# Editing a minibinder against a MarR family regulator

A proline at the start of a target helix lies beneath both helices of the starting binder, with positively charged side chains on either side. The target is a DNA-binding MarR family transcriptional regulator from Microbacteriaceae, possibly a single domain of it, and the binder has 69 residues. All structures and binding changes here come from a computer's assessment of predicted interfaces, not from measurement.

Target sequence: MTNENPTPELQTLLSDLVSVTHRLTRIAAQATGEQTSPATWRTLSVLSSFGPMRLGELAKQSRVSQPTMTKIVANLNEVEWIRRIADVDDARAWQIALAPKGIRALADWREKLGAALAPLFDDLDREEIEVISRAVDLLHECTDVRAADVVKAA

Starting binder: SEDEKEELLKIFFIKFQALEKEFEKEYEKILKSSSSKDLEKKIEVLEKKYDEKMDALYRELQKSLKELQ

Folding the sequences together gives this model.
Amino acid sequence: MTNENPTPELQTLLSDLVSVTHRLTRIAAQATGEQTSPATWRTLSVLSSFGPMRLGELAKQSRVSQPTMTKIVANLNEVEWIRRIADVDDARAWQIALAPKGIRALADWREKLGAALAPLFDDLDREEIEVISRAVDLLHECTDVRAADVVKAA
Amino acid sequence: SEDEKEELLKIFFIKFQALEKEFEKEYEKILKSSSSKDLEKKIEVLEKKYDEKMDALYRELQKSLKELQ
Repeated sequence: MTNENPTPELQTLLSDLVSVTHRLTRIAAQATGEQTSPATWRTLSVLSSFGPMRLGELAKQSRVSQPTMTKIVANLNEVEWIRRIADVDDARAWQIALAPKGIRALADWREKLGAALAPLFDDLDREEIEVISRAVDLLHECTDVRAADVVKAA
Repeated sequence: SEDEKEELLKIFFIKFQALEKEFEKEYEKILKSSSSKDLEKKIEVLEKKYDEKMDALYRELQKSLKELQ
């Protein structure tokens, strides 16, 4: 496949995609009555996607302030959804990692999101659902390698 | 060296993510096959099993990094 500059049409599509995904997340959160904050779920998702990291980097990747991340981490540690491990470069520092209870919580929440969103798609036929499925597959492929590269470069 | 350390961290991240995926698959199997009473106990056993696997993986990384020093 030849790599060409993205067209204005592609840039507009990707901008719209981001907007739609934010809207889907908001709809699901409202439908489930979820009490755990979006920032908390985003934090768990970052740890799932990129592995253990220091609190400062976790705050950066999760797009919250360090004081906010300190509170999130304290709460997650209390419920055993994360664990602290000694930093590989400095034993006096901590890395934050997912614990099995946190992996479970994230999986349960993702299932609830899917169930809450499903009614919005009741009118779609099989072919239309397949289009969405193929789009999701492509997004996974495009973001897995490049997201890892962005995190490593940071 | 810094390159050797970075390679060990990459291997660790791959293994850690593999353990996450294994846990998720086993959790889904428990949800599909169990009553609510058996479910809670099976989940606790699974959580302990993977907590120990993750501990072992972390200890392996720490040992490998100390051997570079």

That proline is the target's Pro100. Its helix continues through Lys101, Ile103, Arg104 and Asp108. Nearby are a target strand carrying Arg83 and Ile85, a loop with Val88 and Asp89, and a helix ending around Ser48, followed by a loop with Gly51 and Pro52.

Each mutant is made from the best design so far, called the incumbent, and compared with it. Edits always refer to binder positions.

## Mutant 1: p.Leu9Phe

Problem: What happens when Leu9, early in the binder's first helix, becomes phenylalanine?

Solution: The predicted effect is strongly negative. Leu9 has no consistent contact with the target, yet with the larger ring the binder can no longer be placed reliably. The contacts do not explain this result. The starting design remains the incumbent.

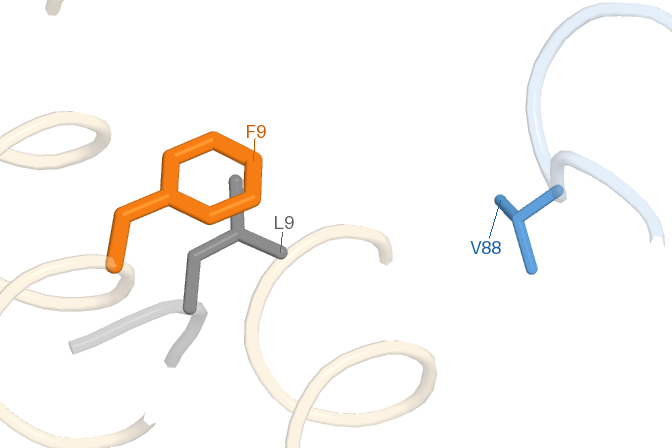
The p.Leu9Phe edit near target Val88, with the old side chain in gray, the new one in orange and the target in blue. These views use one predicted model apiece and draw its polar contacts as dashes; the text goes by what most predictions agree on, which may be fewer bonds.

## Mutant 2: p.Glu20Gln

Problem: How does the design fare when Glu20, in the first helix, trades its acid for an amide?

Solution: The edit has a positive predicted effect. Glu20 rests against target Ile103. Gln20 keeps that contact and adds a hydrogen bond to the backbone of target Ser48. An amide can donate a hydrogen bond to a backbone carbonyl, which a charged carboxylate cannot, and this probably accounts for the gain. The mutant becomes the incumbent.

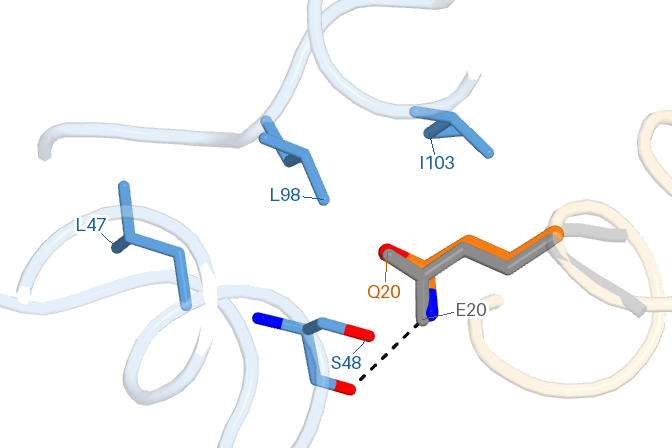
The p.Glu20Gln edit with target Leu47, Ser48, Leu98 and Ile103.

## Mutant 3: p.Phe23Asn and p.Glu47Leu

Problem: What follows from putting asparagine at 23 in the first helix and leucine at 47 in the second?

Solution: Together they have a strongly negative predicted effect, and no dependable bound arrangement emerges. In the incumbent, Phe23 covers target Pro100, Ile103 and Arg104, while Glu47 lies against target Pro100 and Lys101 and forms a salt bridge with Arg104. Asparagine offers far less nonpolar surface, and leucine cannot pair with a charge. Either loss could be responsible, and both edits are dropped.

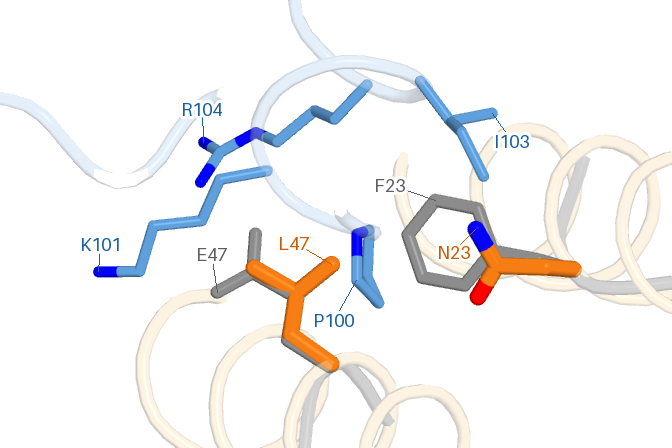
The p.Phe23Asn and p.Glu47Leu edits, laid onto the earlier design's pose, with target Pro100, Lys101, Ile103 and Arg104.

## Mutant 4: p.Phe13Gln

Problem: What does glutamine do in place of the aromatic Phe13 in the first helix?

Solution: The predicted effect is neutral. Phe13 leans on target Ser49 and Phe50. Gln13 stays against Phe50 and hydrogen-bonds to its backbone, so a polar contact seems to make up for the lost ring. The incumbent keeps Phe13.

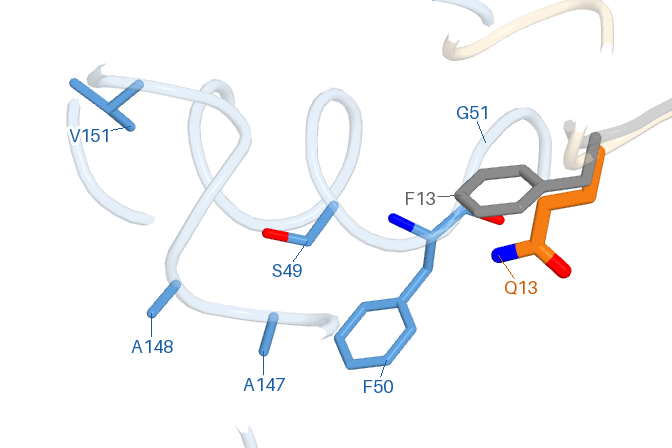
The p.Phe13Gln edit with nearby target residues, including Ser49, Phe50 and Gly51.

## Mutant 5: p.Met54Phe

Problem: Met54, midway along the second helix, becomes phenylalanine. How does the prediction respond?

Solution: Here the predicted effect is positive. Met54 touches target Pro100 and Ile103, whereas Phe54 touches only Ile103. Meanwhile, the binder's Gln20 settles against target Ser48 and gains a hydrogen bond to its side chain. The rigid ring may fill this nonpolar space better and help seat the neighbouring helix. Phe54 joins Gln20 in the new incumbent.

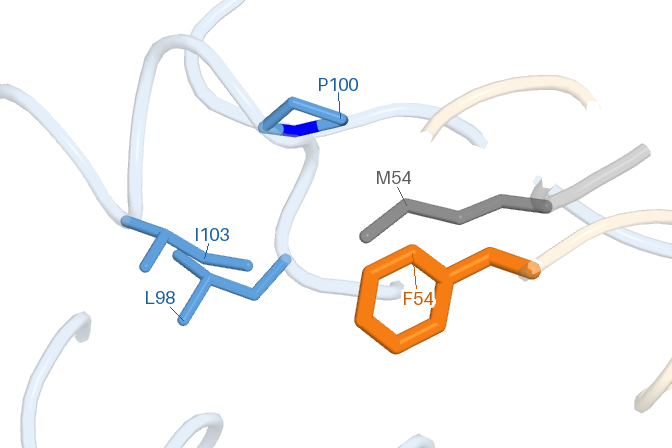
The p.Met54Phe edit with target Leu98, Pro100 and Ile103.

## Mutant 6: p.Phe12Trp and p.Asp51Lys

Problem: What is the result of tryptophan at 12 in the first helix, combined with lysine at 51 in the second?

Solution: The pair's predicted effect is strongly negative. Trp12 meets target Pro52, just as Phe12 does. Asp51 lies against target Pro100 in the incumbent, but Lys51 brings a positive charge close to target Arg83. The binder's Gln17 also loses its hydrogen bonds to the backbone of target Ser48 and Ser49, and Gln20 loses its bond to the Ser48 side chain. Charge repulsion is a plausible cause, though the bulkier tryptophan may contribute. Neither edit is kept.

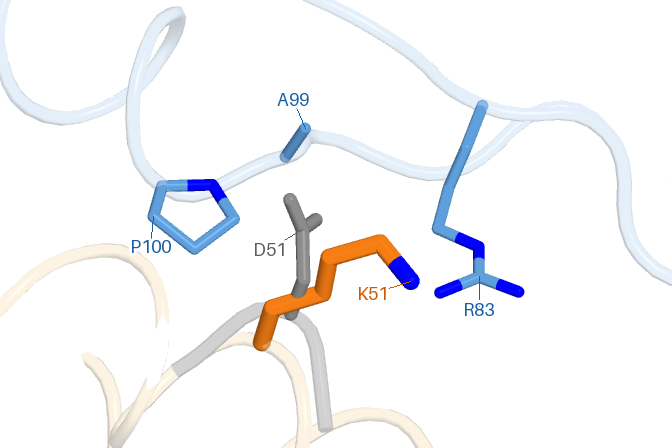
The p.Asp51Lys edit with target Arg83, Ala99 and Pro100.

## Mutant 7: p.Glu40Pro

Problem: How does proline at position 40, early in the second helix, affect the design?

Solution: The predicted effect is negligible. Neither Glu40 nor Pro40 makes a lasting contact with the target. Proline often disrupts helices, but it is better tolerated near their beginnings, which may apply here. The incumbent stands.

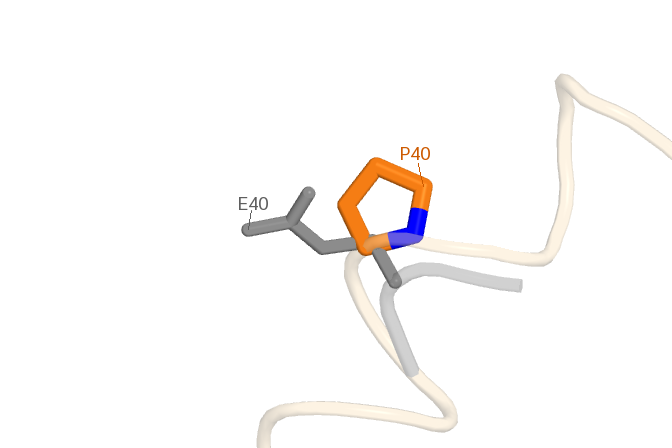
The p.Glu40Pro edit, with no target residue close enough to be drawn.

## Mutant 8: p.Phe16Tyr and p.Gln20Ala

Problem: What happens when Phe16 gains a hydroxyl and Gln20, a turn further along the first helix, becomes alanine?

Solution: This combination has a negative predicted effect. Tyr16 lies against target Gly51 and Pro52, as Phe16 does. Ala20 gives up glutamine's hydrogen bonds to target Ser48 and only grazes Ile103. The binder's Gln17 loses its bond to the Ser48 backbone, and its Tyr50 leaves target Pro100, although Asp51 gains a salt bridge with target Arg83. The lost bonds around Ser48 are the likeliest explanation, but neither edit is tested alone. Both are discarded.

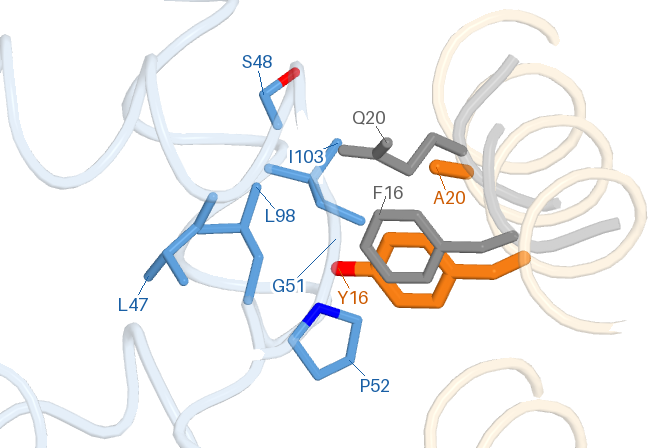
The p.Phe16Tyr and p.Gln20Ala edits with target Leu47, Ser48, Gly51, Pro52, Leu98 and Ile103.

## Mutant 9: p.Asp51Val

Problem: What comes of replacing Asp51 in the second helix with a small nonpolar residue?

Solution: Valine's predicted effect is neutral. It keeps aspartate's contact with target Pro100 and also touches Arg83. Asp51 pairs with that arginine in the starting design but not in the incumbent, which may be why its charge is dispensable. The edit is not carried forward.

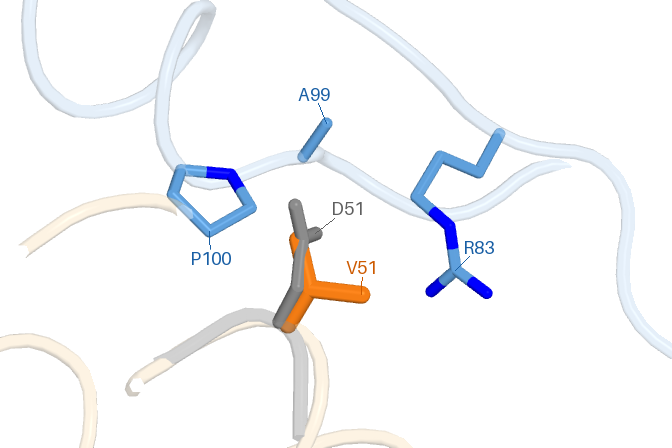
The p.Asp51Val edit with target Arg83, Ala99 and Pro100.

## Mutant 10: p.Tyr27Lys

Problem: How does the design fare with lysine in place of Tyr27, late in the first helix?

Solution: The predicted effect is strongly negative, and the binder's placement becomes uncertain. Tyr27 lies against target Arg104 and Asp108 and hydrogen-bonds to the aspartate. Lysine could in principle pair with Asp108, but it lacks the flat ring and would put a positive charge near Arg104. Both differences may matter. The incumbent retains Tyr27.

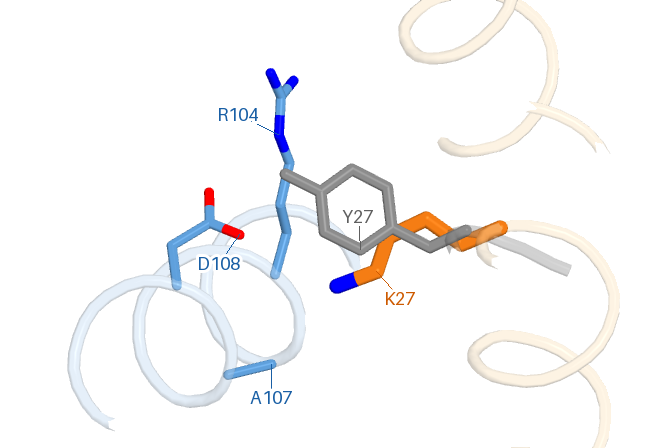
The p.Tyr27Lys edit with target Arg104, Ala107 and Asp108.

## Mutant 11: p.Glu47Lys

Problem: What does reversing the charge of Glu47 in the second helix do?

Solution: The reversal has a strongly negative predicted effect. In the incumbent, Glu47 sits against target Pro100 and Lys101 and forms salt bridges with Lys101 and Arg104. With lysine there, no trustworthy complex is predicted, probably because attraction gives way to repulsion. A need for the acid would also fit mutant 3, where leucine replaces it. Glu47 stays.

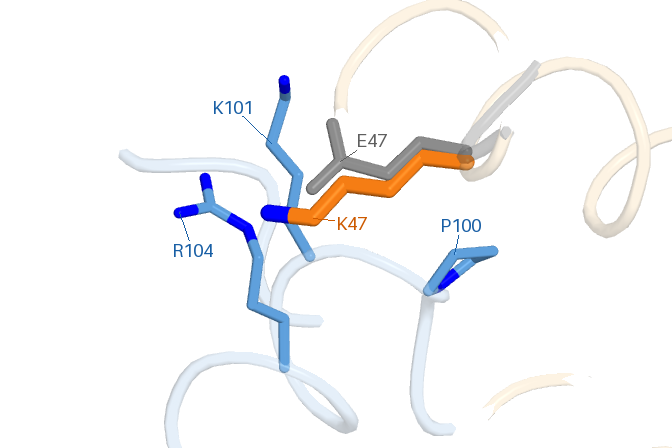
The p.Glu47Lys edit, laid onto the earlier design's pose, with target Pro100, Lys101 and Arg104.

## Mutant 12: p.Phe16Tyr and p.Asp51Met

Problem: What follows from tyrosine at 16 in the first helix, this time with methionine at 51 in the second?

Solution: For this pair, the predicted effect is positive. Compared with Phe16, Tyr16 keeps target Gly51, gives up Pro52 and adds a hydrogen bond to the backbone of target Leu47. Met51 keeps aspartate's contact with target Pro100 and extends to Arg83, while the binder's Tyr50 loses touch with Pro100.

The hydroxyl offers a bond that phenylalanine cannot make, and flexible methionine can lie along the carbon stem of an arginine. Credit cannot be divided, since Tyr16 makes no such bond in mutant 8 and similar contacts from Val51 bring no gain. Both edits enter the incumbent.

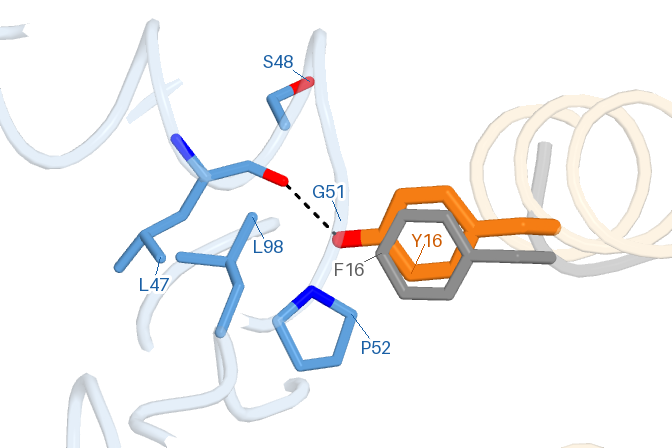
The p.Phe16Tyr edit with target Leu47, Ser48, Gly51, Pro52 and Leu98.

## Mutant 13: p.Leu9Phe

Problem: What does phenylalanine at position 9 of the first helix do in the present incumbent?

Solution: This time the predicted effect is neutral. Neither leucine nor phenylalanine holds a regular contact with the target. The same edit is strongly negative in mutant 1, so its effect appears to depend on the rest of the binder. The intervening edits may have made the complex harder to unsettle, though the contacts at this position offer no explanation. Leu9 is retained.

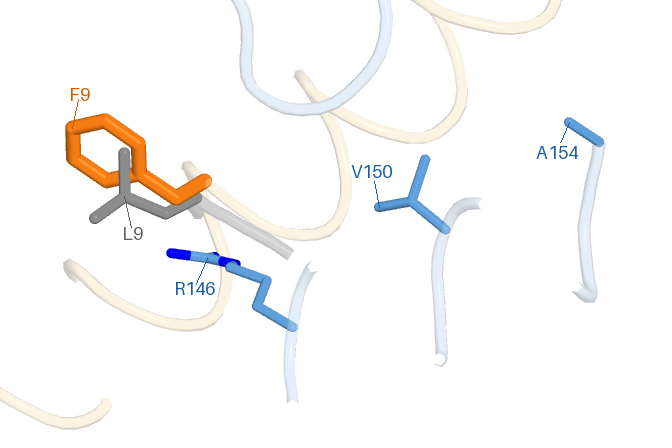
The p.Leu9Phe edit with target Arg146, Val150 and Ala154.

## Mutant 14: p.Asp55Trp

Problem: Asp55 in the second helix becomes tryptophan. What is the outcome?

Solution: A strongly negative effect is predicted. Asp55 forms a salt bridge with target Arg83, and Trp55 finds no stable partner. The binder's Tyr58 gains a hydrogen bond to the backbone of target Leu98, but its Lys5 loses a salt bridge with target Asp89, and its Leu61 and Leu65 leave target Val88. The bulky ring seems both to remove a charge pair and to shift this end of the binder off the loop. The edit is dropped.

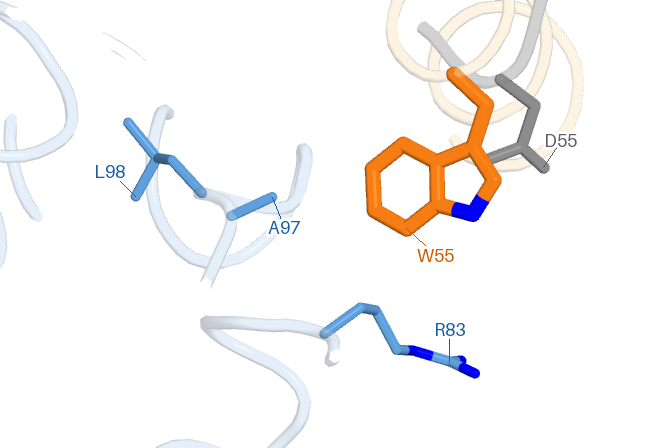
The p.Asp55Trp edit with target Arg83, Ala97 and Leu98.

## Mutant 15: p.Tyr58Ala

Problem: How does the prediction change when Tyr58 in the second helix becomes alanine?

Solution: The predicted effect is negative. Tyr58 spans target Pro52, Ile85 and Ala97, and alanine reaches none of them. The binder's Tyr16 shifts to Pro52 and Ala97 and bonds to the backbone of target Leu98, abandoning target Leu47 and Gly51. The binder's Gln20 also loses its bond to the side chain of target Ser48. One ring apparently moves into the gap left by the other, at the cost of its own contacts. Tyr58 stays.

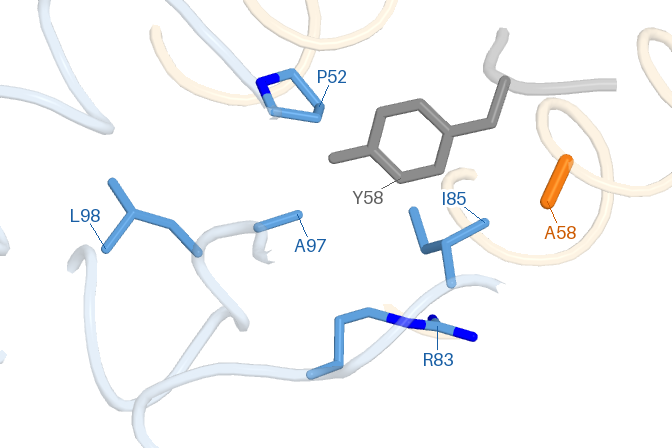
The p.Tyr58Ala edit with target Pro52, Arg83, Ile85, Ala97 and Leu98.

## Mutant 16: p.Tyr27Arg

Problem: What does arginine do at position 27 of the first helix?

Solution: Its predicted effect is negative. Arg27 still touches target Arg104, but now like charges sit together, and tyrosine's contact and hydrogen bond with target Asp108 are gone. The binder's Glu47 also loses its salt bridge with Arg104. Taken with the lysine mutant, this suggests that the site prefers a neutral hydrogen-bonding ring to a cation. The incumbent is unchanged.

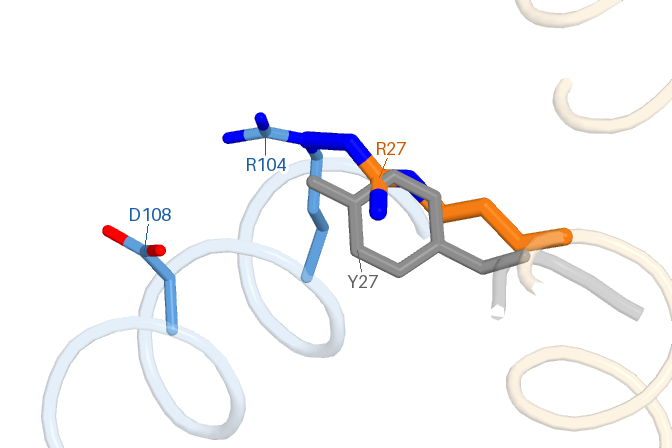
The p.Tyr27Arg edit with target Arg104 and Asp108.

## Mutant 17: p.Asp55Gln

Problem: How does the design fare with a neutral amide in place of Asp55 in the second helix?

Solution: Glutamine has a negative predicted effect. The salt bridge to target Arg83 disappears, and Gln55 merely brushes Arg83 and Ile85. Both glutamine and tryptophan remove the charge and both fare worse, so the ion pair probably matters in itself. Asp55 is kept.

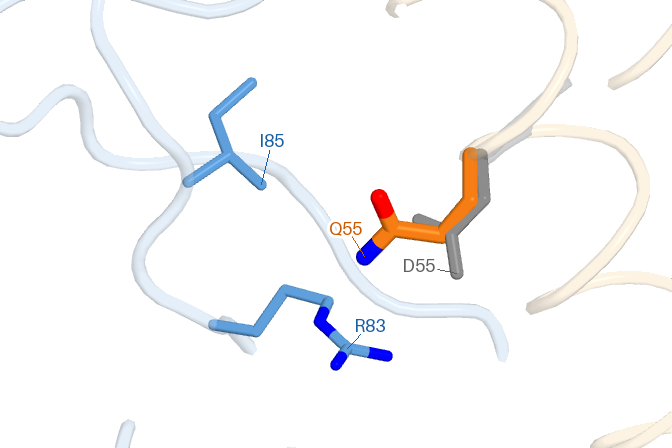
The p.Asp55Gln edit with target Arg83 and Ile85.

## Mutant 18: p.Leu61Tyr and p.Gln62Lys

Problem: What happens with tyrosine at 61 and lysine at 62, late in the second helix?

Solution: The joint predicted effect is negative. Tyr61 maintains leucine's contact with target Val88. Gln62 touches Val88 and hydrogen-bonds to the backbone of target Ala86, but Lys62 does neither. Losing the amide is the more visible cost, although the tyrosine may share the blame. Neither edit is adopted.

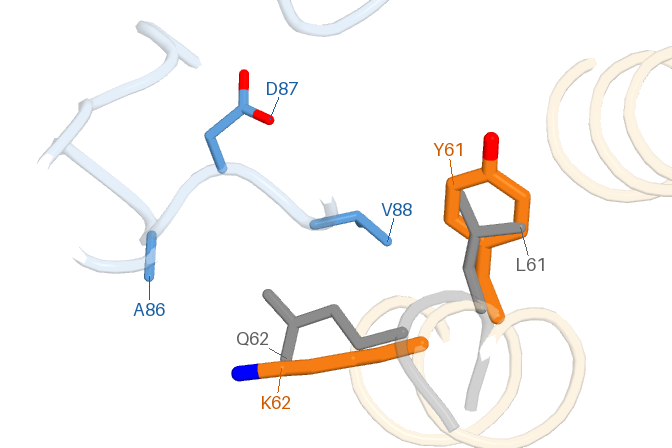
The p.Leu61Tyr and p.Gln62Lys edits with target Ala86, Asp87 and Val88.

## The resulting design

The best design overall is mutant 12, which carries p.Phe16Tyr, p.Glu20Gln, p.Asp51Met and p.Met54Phe. Relative to the start, their combined predicted effect is strongly positive, and the interface is modelled with confidence.

Final binder: SEDEKEELLKIFFIKYQALQKEFEKEYEKILKSSSSKDLEKKIEVLEKKYMEKFDALYRELQKSLKELQ

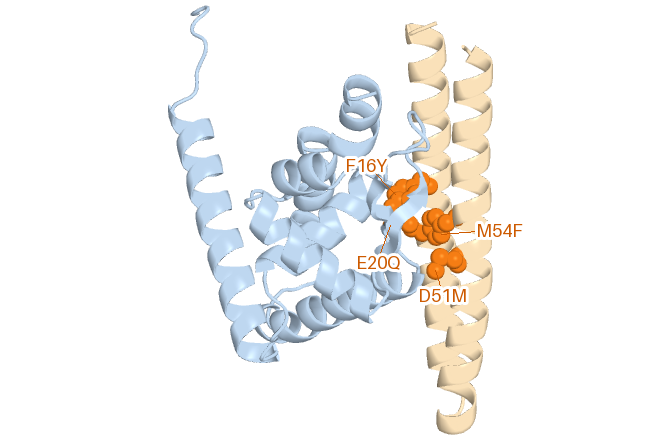
The final complex, with the target in pale blue, the binder in pale orange and the side chains that differ from the start as orange spheres.

## What this target wants from a binder

Along the target helix that begins at Pro100, the predictions favor aromatic cover and a well-placed acid. The binder's Phe54 meets target Ile103, its Tyr27 bonds to target Asp108, and its Glu47 pairs with target Lys101 and Arg104. The binder's Phe23 also covers this helix, though it is never edited alone.

Around target Leu47 and Ser48, the predictions favor neutral hydrogen-bond donors, most clearly glutamine at binder position 20, accompanied by Gln17 and Tyr16. Beside target Arg83, they favor aspartate at 55, while 51 accepts a nonpolar side chain, with methionine favored in combination with Tyr16. A large ring at 58 suits the patch formed by target Pro52, Ile85 and Ala97. The binder's Leu61, Gln62 and Leu65 hold target Val88, and its Lys5 pairs with target Asp89.

The predictions disfavor positive charge at binder positions 27 and 47, and probably at 51, all of which face basic target residues. They also disfavor removing the acid at 55, shrinking the ring at 58 and, less certainly, giving up the amides at 20 and 62. Positions 13 and 40 tolerate the edits tried, while tolerance at 9 depends on the surrounding design.